# Designing an antibody Fv against a glutaredoxin family protein

The target is a glutaredoxin family protein from Lentisphaerota: MLHVYGMKECPHCRNAIKWLDDHKVPYVYLEVADQPEPIVKKLIEVNGGTDWVVPTFEFIGKWIPGEVFDPVKFEERLILIGAYTNRR

The starting Fv, numbered sequentially along each chain, is: VH: DVKLVESGGGLVKPGGSLKLSCAASGFKVYRFKFSWVRQTPEKRLEWVAIIRYDEDEQYYSDSVKGRFTISRDNAKNTLYLQMSSLKSEDTAMYYCTRNFNFGSPDNGKYYWGQGTSVTVSS VL: DIQMTQSPASLSASVGETVTITCRASGNIKNGPAWYQQKQGKSPQLLVYNAKELADGVPSRFSGSGSGTQYSLKINSLQPEDFGSYYCQHYSYHSATFGGGTKLEIK

Predicted starting complex, target first:
Amino acid sequence: MLHVYGMKECPHCRNAIKWLDDHKVPYVYLEVADQPEPIVKKLIEVNGGTDWVVPTFEFIGKWIPGEVFDPVKFEERLILIGAYTNRR
Amino acid sequence: DVKLVESGGGLVKPGGSLKLSCAASGFKVYRFKFSWVRQTPEKRLEWVAIIRYDEDEQYYSDSVKGRFTISRDNAKNTLYLQMSSLKSEDTAMYYCTRNFNFGSPDNGKYYWGQGTSVTVSS
Amino acid sequence: DIQMTQSPASLSASVGETVTITCRASGNIKNGPAWYQQKQGKSPQLLVYNAKELADGVPSRFSGSGSGTQYSLKINSLQPEDFGSYYCQHYSYHSATFGGGTKLEIK
């Protein structure tokens, strides 16, 4: 299941969640403020080692680093990690 | 319910020392990076110090480097600013801030406390 | 470190007017600046981040724009509660810098 690491006050997180809901993609939302230290360190690592960024996504050990929400790029990246297909 | 409450400000003579505290509630301090930012009597905002997720990554503005130390006590959920060799130009309101990044690294987004006043005067 | 040059330092305007405040960065910044509002006796409050993203609860009469080294905050149809001070800010993992501020006063 796709893991979405976010913060509730983040518009890019909300936009990504809306996109996932609209496209019927199952996911688990994970508030970064509630995460244990090893997870926060992993979020920092996948985002370049300097800082964590939200939203950040994970599916079966494959990661999408954080960036500004773009529905076309987001769809492409979800397909790449195997979390979404736009064909039935 | 994120809250940051600064304390420990006061009047101090030049060359003196003071330790500021920032009590955090509603979240765990180790998950975030923090900054001390000060506002001078002329209303300029100046960053003072940044502490990142572990205590080995600390950064200081040139005006305070070597004189101030930022630290964190995760068990007490509290940030500190140890100030020494204080100068009159250190007179300011000192704010503790929590930073976060939406969409990309290094966005300058801060949640601010109410501030604690430091006056350095003879 | 990036320096932020903010102008004007002060500005007088009437309710209902539109005003623009500018910040120039000393070098290109990939992630746009934040903008803060500070009312007298209060701490700064986030209005805009990443040049143009409104923080939660900020009225749509505020807008940010710009790229590269030139950035602006626009306030359409000023309201009485908009008077106060405004600051732009660039932040990086190792430093942060603020513009000099703009005091917005009622004419």

All structures and outcomes here are model predictions, and none has been checked by experiment.

## The heavy-chain loops along target T50 to V54

What does heavy K33E, a charge reversal in CDR-H1, do?

Predicted binding is reduced. The lysine forms a salt bridge with target D51, while the glutamate variant cannot be placed reliably on the target. Replacing an attraction with two neighboring negative charges is the likely cause. The starting design remains the incumbent, the best so far and the basis for the next round.

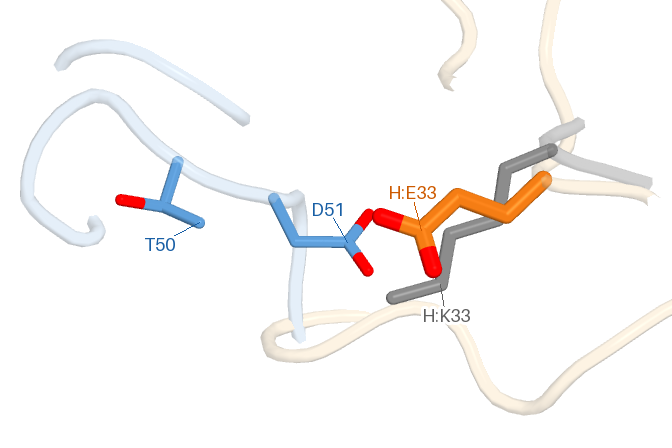
Heavy K33E is overlaid on the earlier pose, with the old side chain gray, the new one orange, and target T50 and D51 blue. Here and below, any dashes link polar atoms that lie close in one sampled model; only those that persist from model to model count as bonds in the text.

How does heavy F100G in CDR-H3 fare?

It is expected to hurt, and is dropped. The phenylalanine rests against target M7 and W52, and with glycine the binding mode becomes uncertain. Lost hydrophobic contact and a floppier loop could both contribute.

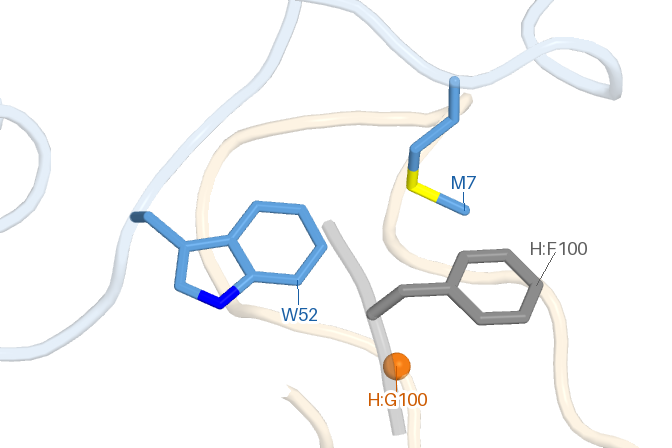
Heavy F100G is shown with target M7 and W52.

What follows from heavy G103F, further along that loop?

Predicted binding is reduced, so glycine stays. Its backbone hydrogen-bonds to the backbones of target V54, E67 and V68, whereas the variant has no dependable pose. Such a close approach probably leaves no room for a ring.

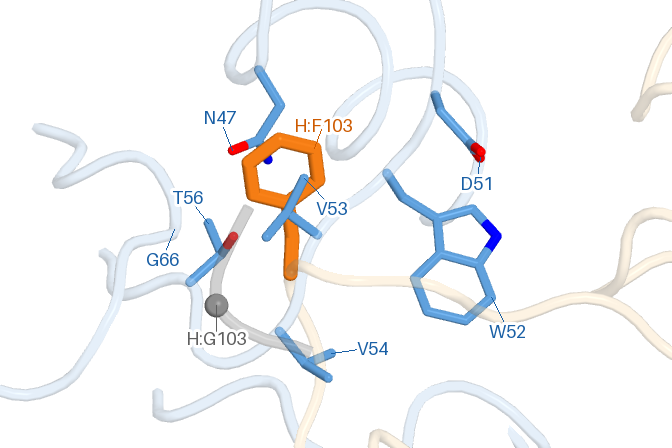
Heavy G103F is overlaid on the earlier pose near target V53, V54 and G66.

What happens with two CDR-H3 prolines, heavy S104P/D106P?

Predicted binding is improved, and the pair joins the incumbent. Heavy S104 only grazes target V53, but proline there lies against target E67 and V68. Heavy D106 sits near the like-charged target D51, and its replacement makes no lasting contact.

Better packing, less repulsion and a stiffer loop are all plausible reasons, though neither replacement is tested alone. The gain comes despite lost contacts, including the salt bridge from heavy R52 to target D51.

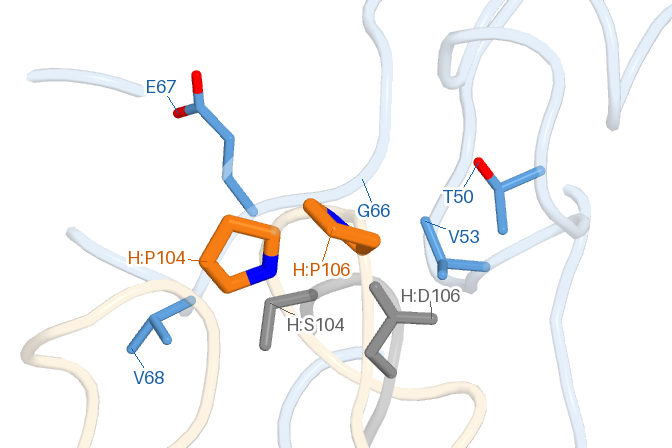
Heavy S104P/D106P is shown with target T50, V53, E67 and V68.

How does heavy K33Y/P104N compare with the incumbent?

It is expected to hurt greatly, and neither replacement is kept. Heavy K33 now only brushes target T50 and D51, while heavy P104 meets target E67 and V68. The variant finds no convincing pose. Losing the positive charge or the proline ring could be responsible, but the two cannot be separated.

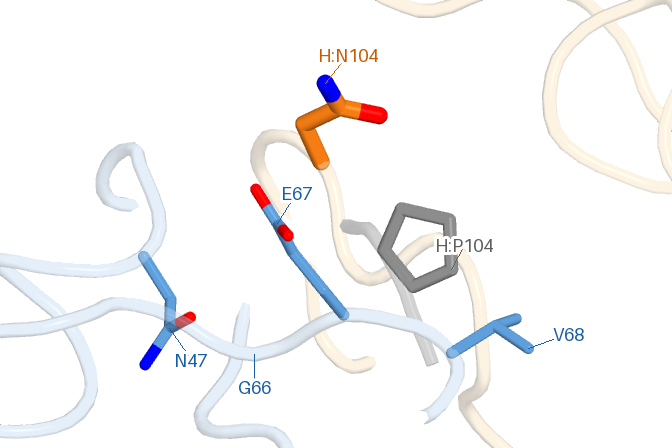
Heavy P104N is overlaid on the earlier pose near target N47, G66, E67 and V68.

What about heavy K33R?

This replacement is expected to help and is carried forward. Where lysine makes only glancing contact, arginine lies against target D51 and hydrogen-bonds to the backbone of target T50. Its longer reach and broad, positive guanidinium group seem to suit this acidic spot, consistent with the glutamate result.

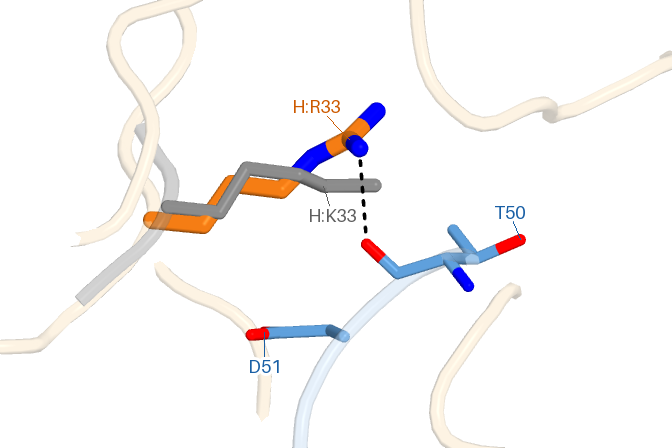
Heavy K33R is shown with target T50 and D51.

## The patches around target C10 and D51

What is the effect of heavy F102V in CDR-H3?

Predicted binding is improved, giving a new incumbent. Phenylalanine spreads over target M7, E9, C10 and V54, whereas valine sits against target C10 and H12. Salt bridges form from heavy R98 to target E9 and from heavy K28 to target D34, and heavy V2 reaches target E9, although heavy R33 loses its hydrogen bond. The smaller side chain may let the surrounding loops settle more favorably.

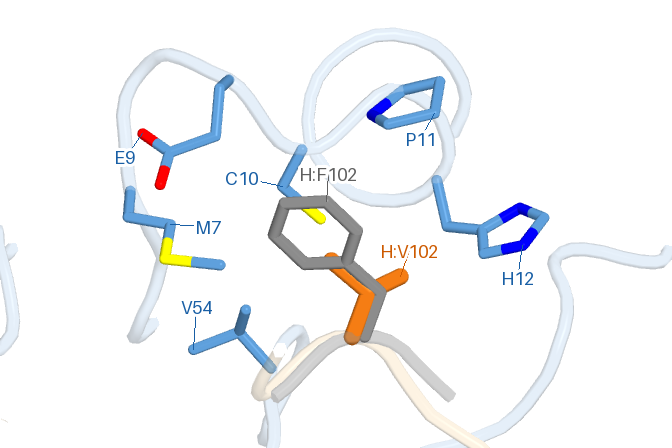
Heavy F102V is shown with target M7, E9, C10, H12 and V54.

How does heavy R52G in CDR-H2 turn out?

Predicted binding is sharply reduced, and arginine is retained. It donates a hydrogen bond to the backbone of target T50, and without it the complex is poorly defined. Glycine removes both that bond and a positive charge near target D51, which may explain the loss.

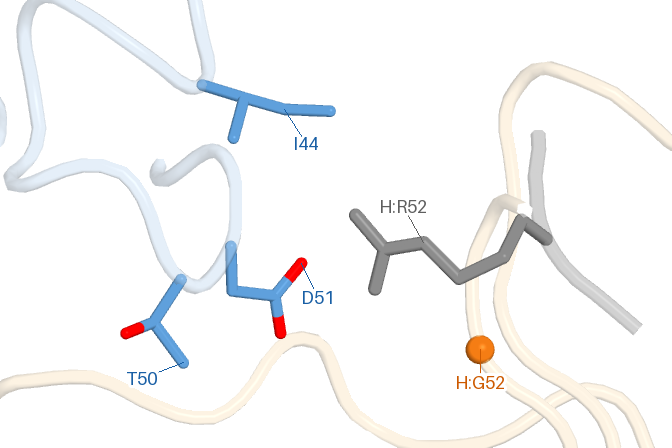
Heavy R52G is shown with target I44, T50 and D51.

What comes of heavy V102F/light E53F?

The pair is expected to hurt badly and is set aside. The restored ring covers target M7, E9, C10 and P11 but gives up target H12, and the salt bridge from heavy K28 to target D34 disappears. Light position 53, in CDR-L2, has no stable contact with either side chain. Undoing the valine probably accounts for part of the decline.

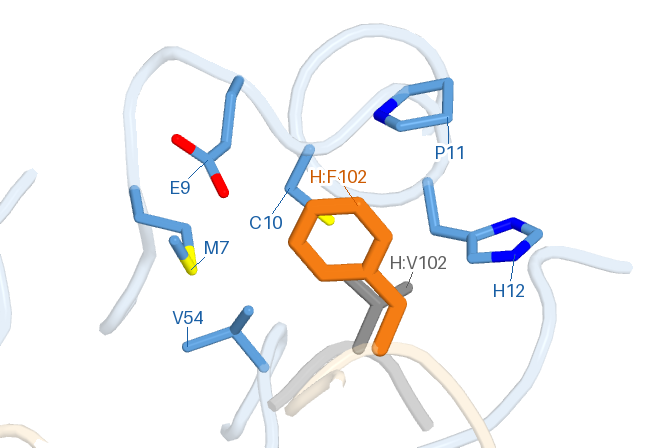
Heavy V102F is shown with target M7, E9, C10, P11 and H12.

What does heavy F100S do?

Predicted binding is reduced, so the incumbent stands. By this round the phenylalanine only skims target M7, as does serine, while the variant loses the contact between heavy V2 and target E9. Direct contacts explain little, but the ring may support the loop's shape, which would also fit the glycine result.

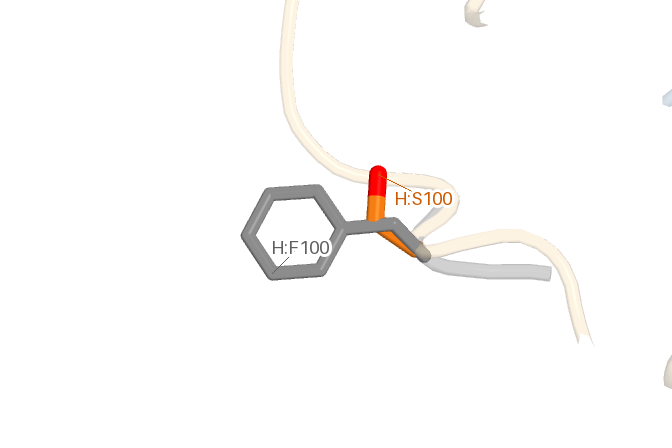
Heavy F100S is shown with no target residue near enough to draw.

How do heavy F100S/V102F fare together?

Predicted binding is greatly reduced, and both are discarded. Serine again skims target M7, and the ring at heavy 102 trades target H12 for M7, E9 and P11. Heavy R31 also loses touch with target E37. The drop exceeds that for serine alone, suggesting that the bulkier residue at heavy 102 adds its own cost.

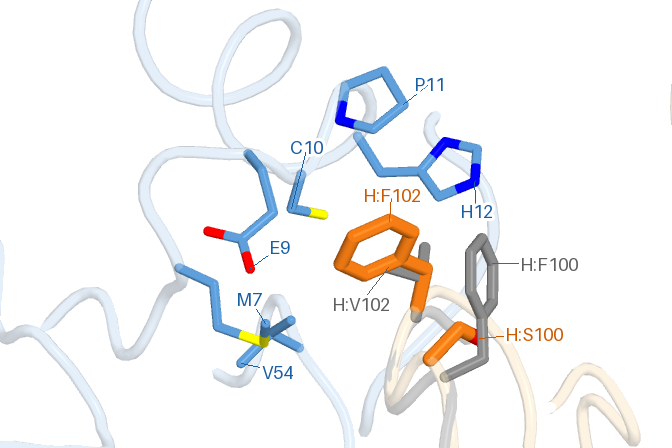
Heavy F100S/V102F is shown with target M7, E9, C10, P11 and H12.

What is the result of heavy N99E in CDR-H3?

It is expected to hurt considerably, so asparagine stays. Its amide hydrogen-bonds to target D51, while glutamate holds no steady contact. A carboxylate cannot normally donate that bond and probably repels the aspartate. New contacts from light Y49 to target H12 and light E53 to target V68 do not compensate.

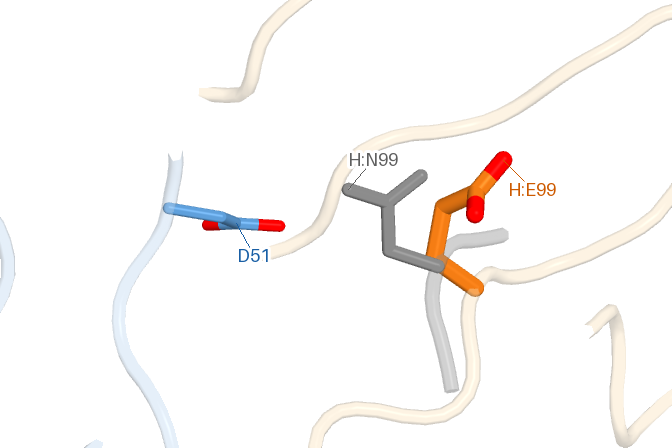
Heavy N99E is shown with target D51.

What happens with heavy V102F/light G32N?

Predicted binding is reduced, and the incumbent holds. The ring touches target M7, C10, P11 and V54 but not H12, and light position 32, in CDR-L1, has no lasting contact before or after. Hydrogen bonds from heavy R52 to target T50 and heavy G103 to target V54 are lost. The ring is again a likely contributor, while the light replacement's share is unknown.

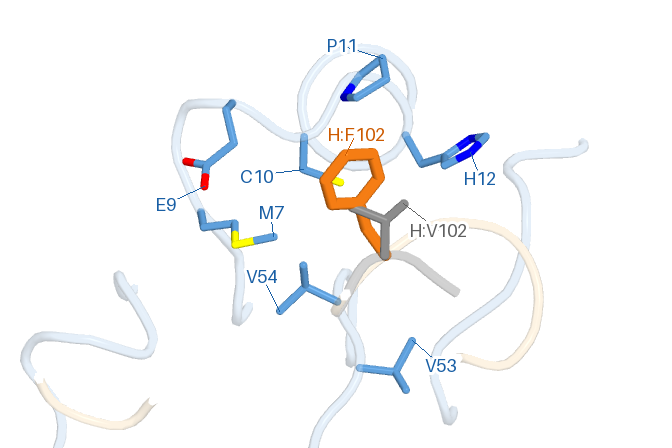
Heavy V102F is shown with target M7, C10, P11, H12 and V54.

## The loop flanks and the surface at target M7 and W52

How does heavy Y110L/light S92Y, in the two CDR3 loops, perform?

Predicted binding is strongly reduced, and neither is adopted. Heavy position 110 has no steady target contact in either form, and tyrosine at light 92 loses the serine's faint touch on target T50. Elsewhere, heavy Y53 parts from target K41. These changes do not readily explain so large an effect or show which replacement causes it.

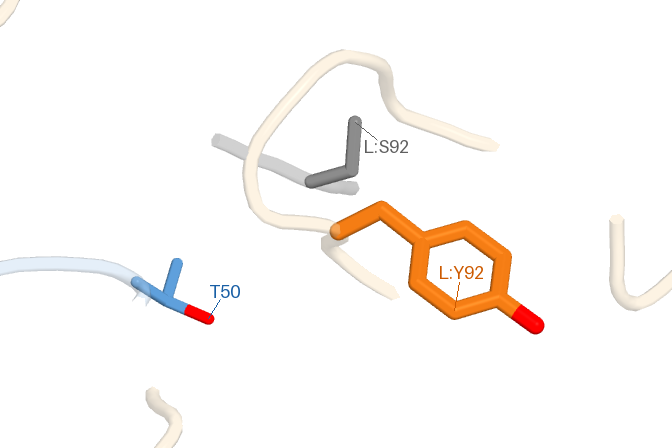
Light S92Y is shown with target T50.

What about heavy F34M in CDR-H1?

This is expected to hurt a great deal, so phenylalanine remains. Neither side chain engages the target, yet heavy K28 loses its salt bridge to target D34 and heavy R31 its contact with target E37. The ring may brace the loop from within the antibody.

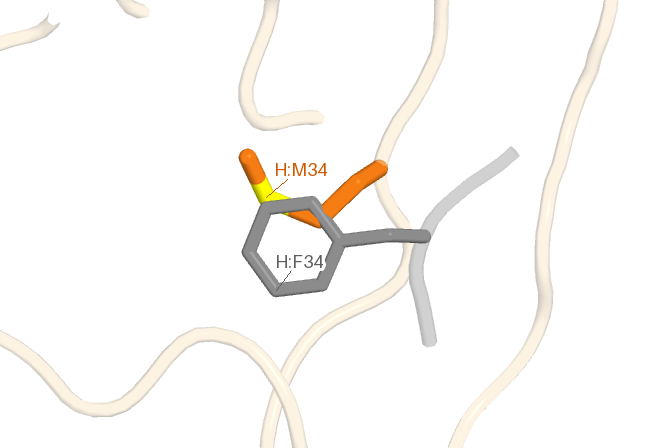
Heavy F34M is shown with no target residue within drawing range.

What does heavy F32I do in the same loop?

Predicted binding is markedly reduced, and the replacement is dropped. Phenylalanine lies against target M7 and W52, but isoleucine keeps only the tryptophan, and the antibody shifts on the target. A shorter, branched side chain seems a poor substitute for the flat ring.

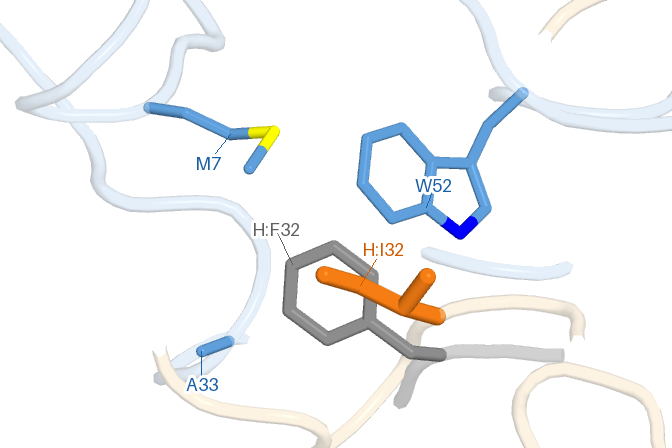
Heavy F32I is shown with target M7, A33 and W52.

How does heavy F32L compare with the incumbent?

It too is expected to hurt severely and is not kept. Leucine reaches both target M7 and W52, yet the pose still moves, with heavy R98 now pairing with target D51 and heavy K28 leaving target D34. Taken with isoleucine, this suggests that the position needs aromatic shape as well as hydrophobicity.

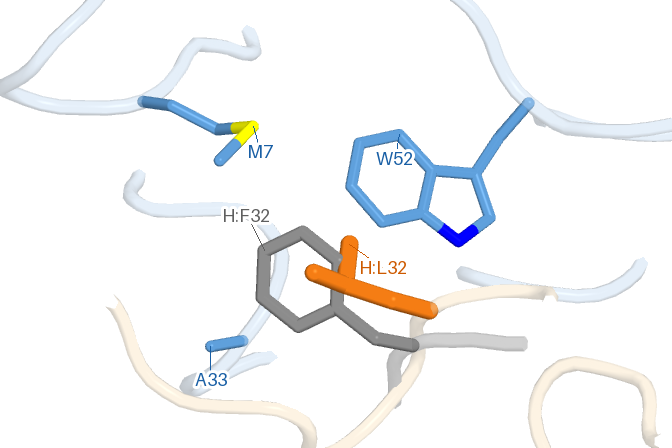
Heavy F32L is shown with target M7, A33 and W52.

What is the effect of heavy N101M in CDR-H3?

Predicted binding is greatly reduced, and asparagine is retained. It nestles against target M7 and W52, hydrogen-bonds to target D51 and the W52 backbone, and pairs its own backbone with that of target V54. The methionine variant cannot be positioned with confidence, probably because its longer, nonpolar side chain cannot reproduce the amide's bonds.

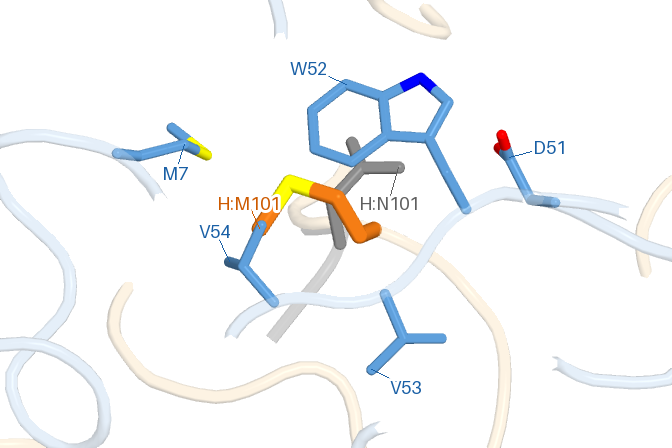
Heavy N101M is shown with target M7, D51, W52, V53 and V54.

## The whole interface

The best design carries heavy K33R/F102V/S104P/D106P. Its predicted binding is greatly improved over the start, and its interface is modelled with confidence.

Its sequence is: VH: DVKLVESGGGLVKPGGSLKLSCAASGFKVYRFRFSWVRQTPEKRLEWVAIIRYDEDEQYYSDSVKGRFTISRDNAKNTLYLQMSSLKSEDTAMYYCTRNFNVGPPPNGKYYWGQGTSVTVSS VL: DIQMTQSPASLSASVGETVTITCRASGNIKNGPAWYQQKQGKSPQLLVYNAKELADGVPSRFSGSGSGTQYSLKINSLQPEDFGSYYCQHYSYHSATFGGGTKLEIK

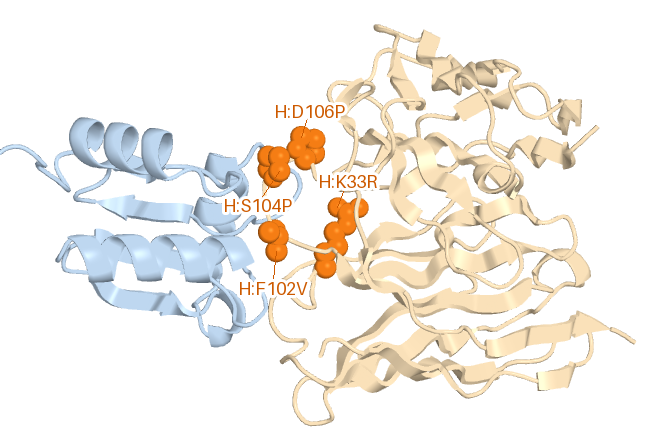
The final complex shows the target in pale blue, the binder in pale orange, and side chains that differ from the start as orange spheres.

The predictions favor hydrogen-bond donors and positive charge around target T50 and D51, supplied by arginines at heavy 33 and 52 and asparagines at heavy 99 and 101. They favor an aromatic ring at heavy 32 against target M7 and W52, a compact valine at heavy 102 beside target C10 and H12, and glycine at heavy 103 for backbone pairing with target V54. Prolines at heavy 104 and 106 are favored as a pair.

They disfavor acidic side chains near target D51, bulky rings at heavy 102 or 103, and removal of the phenylalanines at heavy 34 and 100, which appear to matter even with little or no target contact.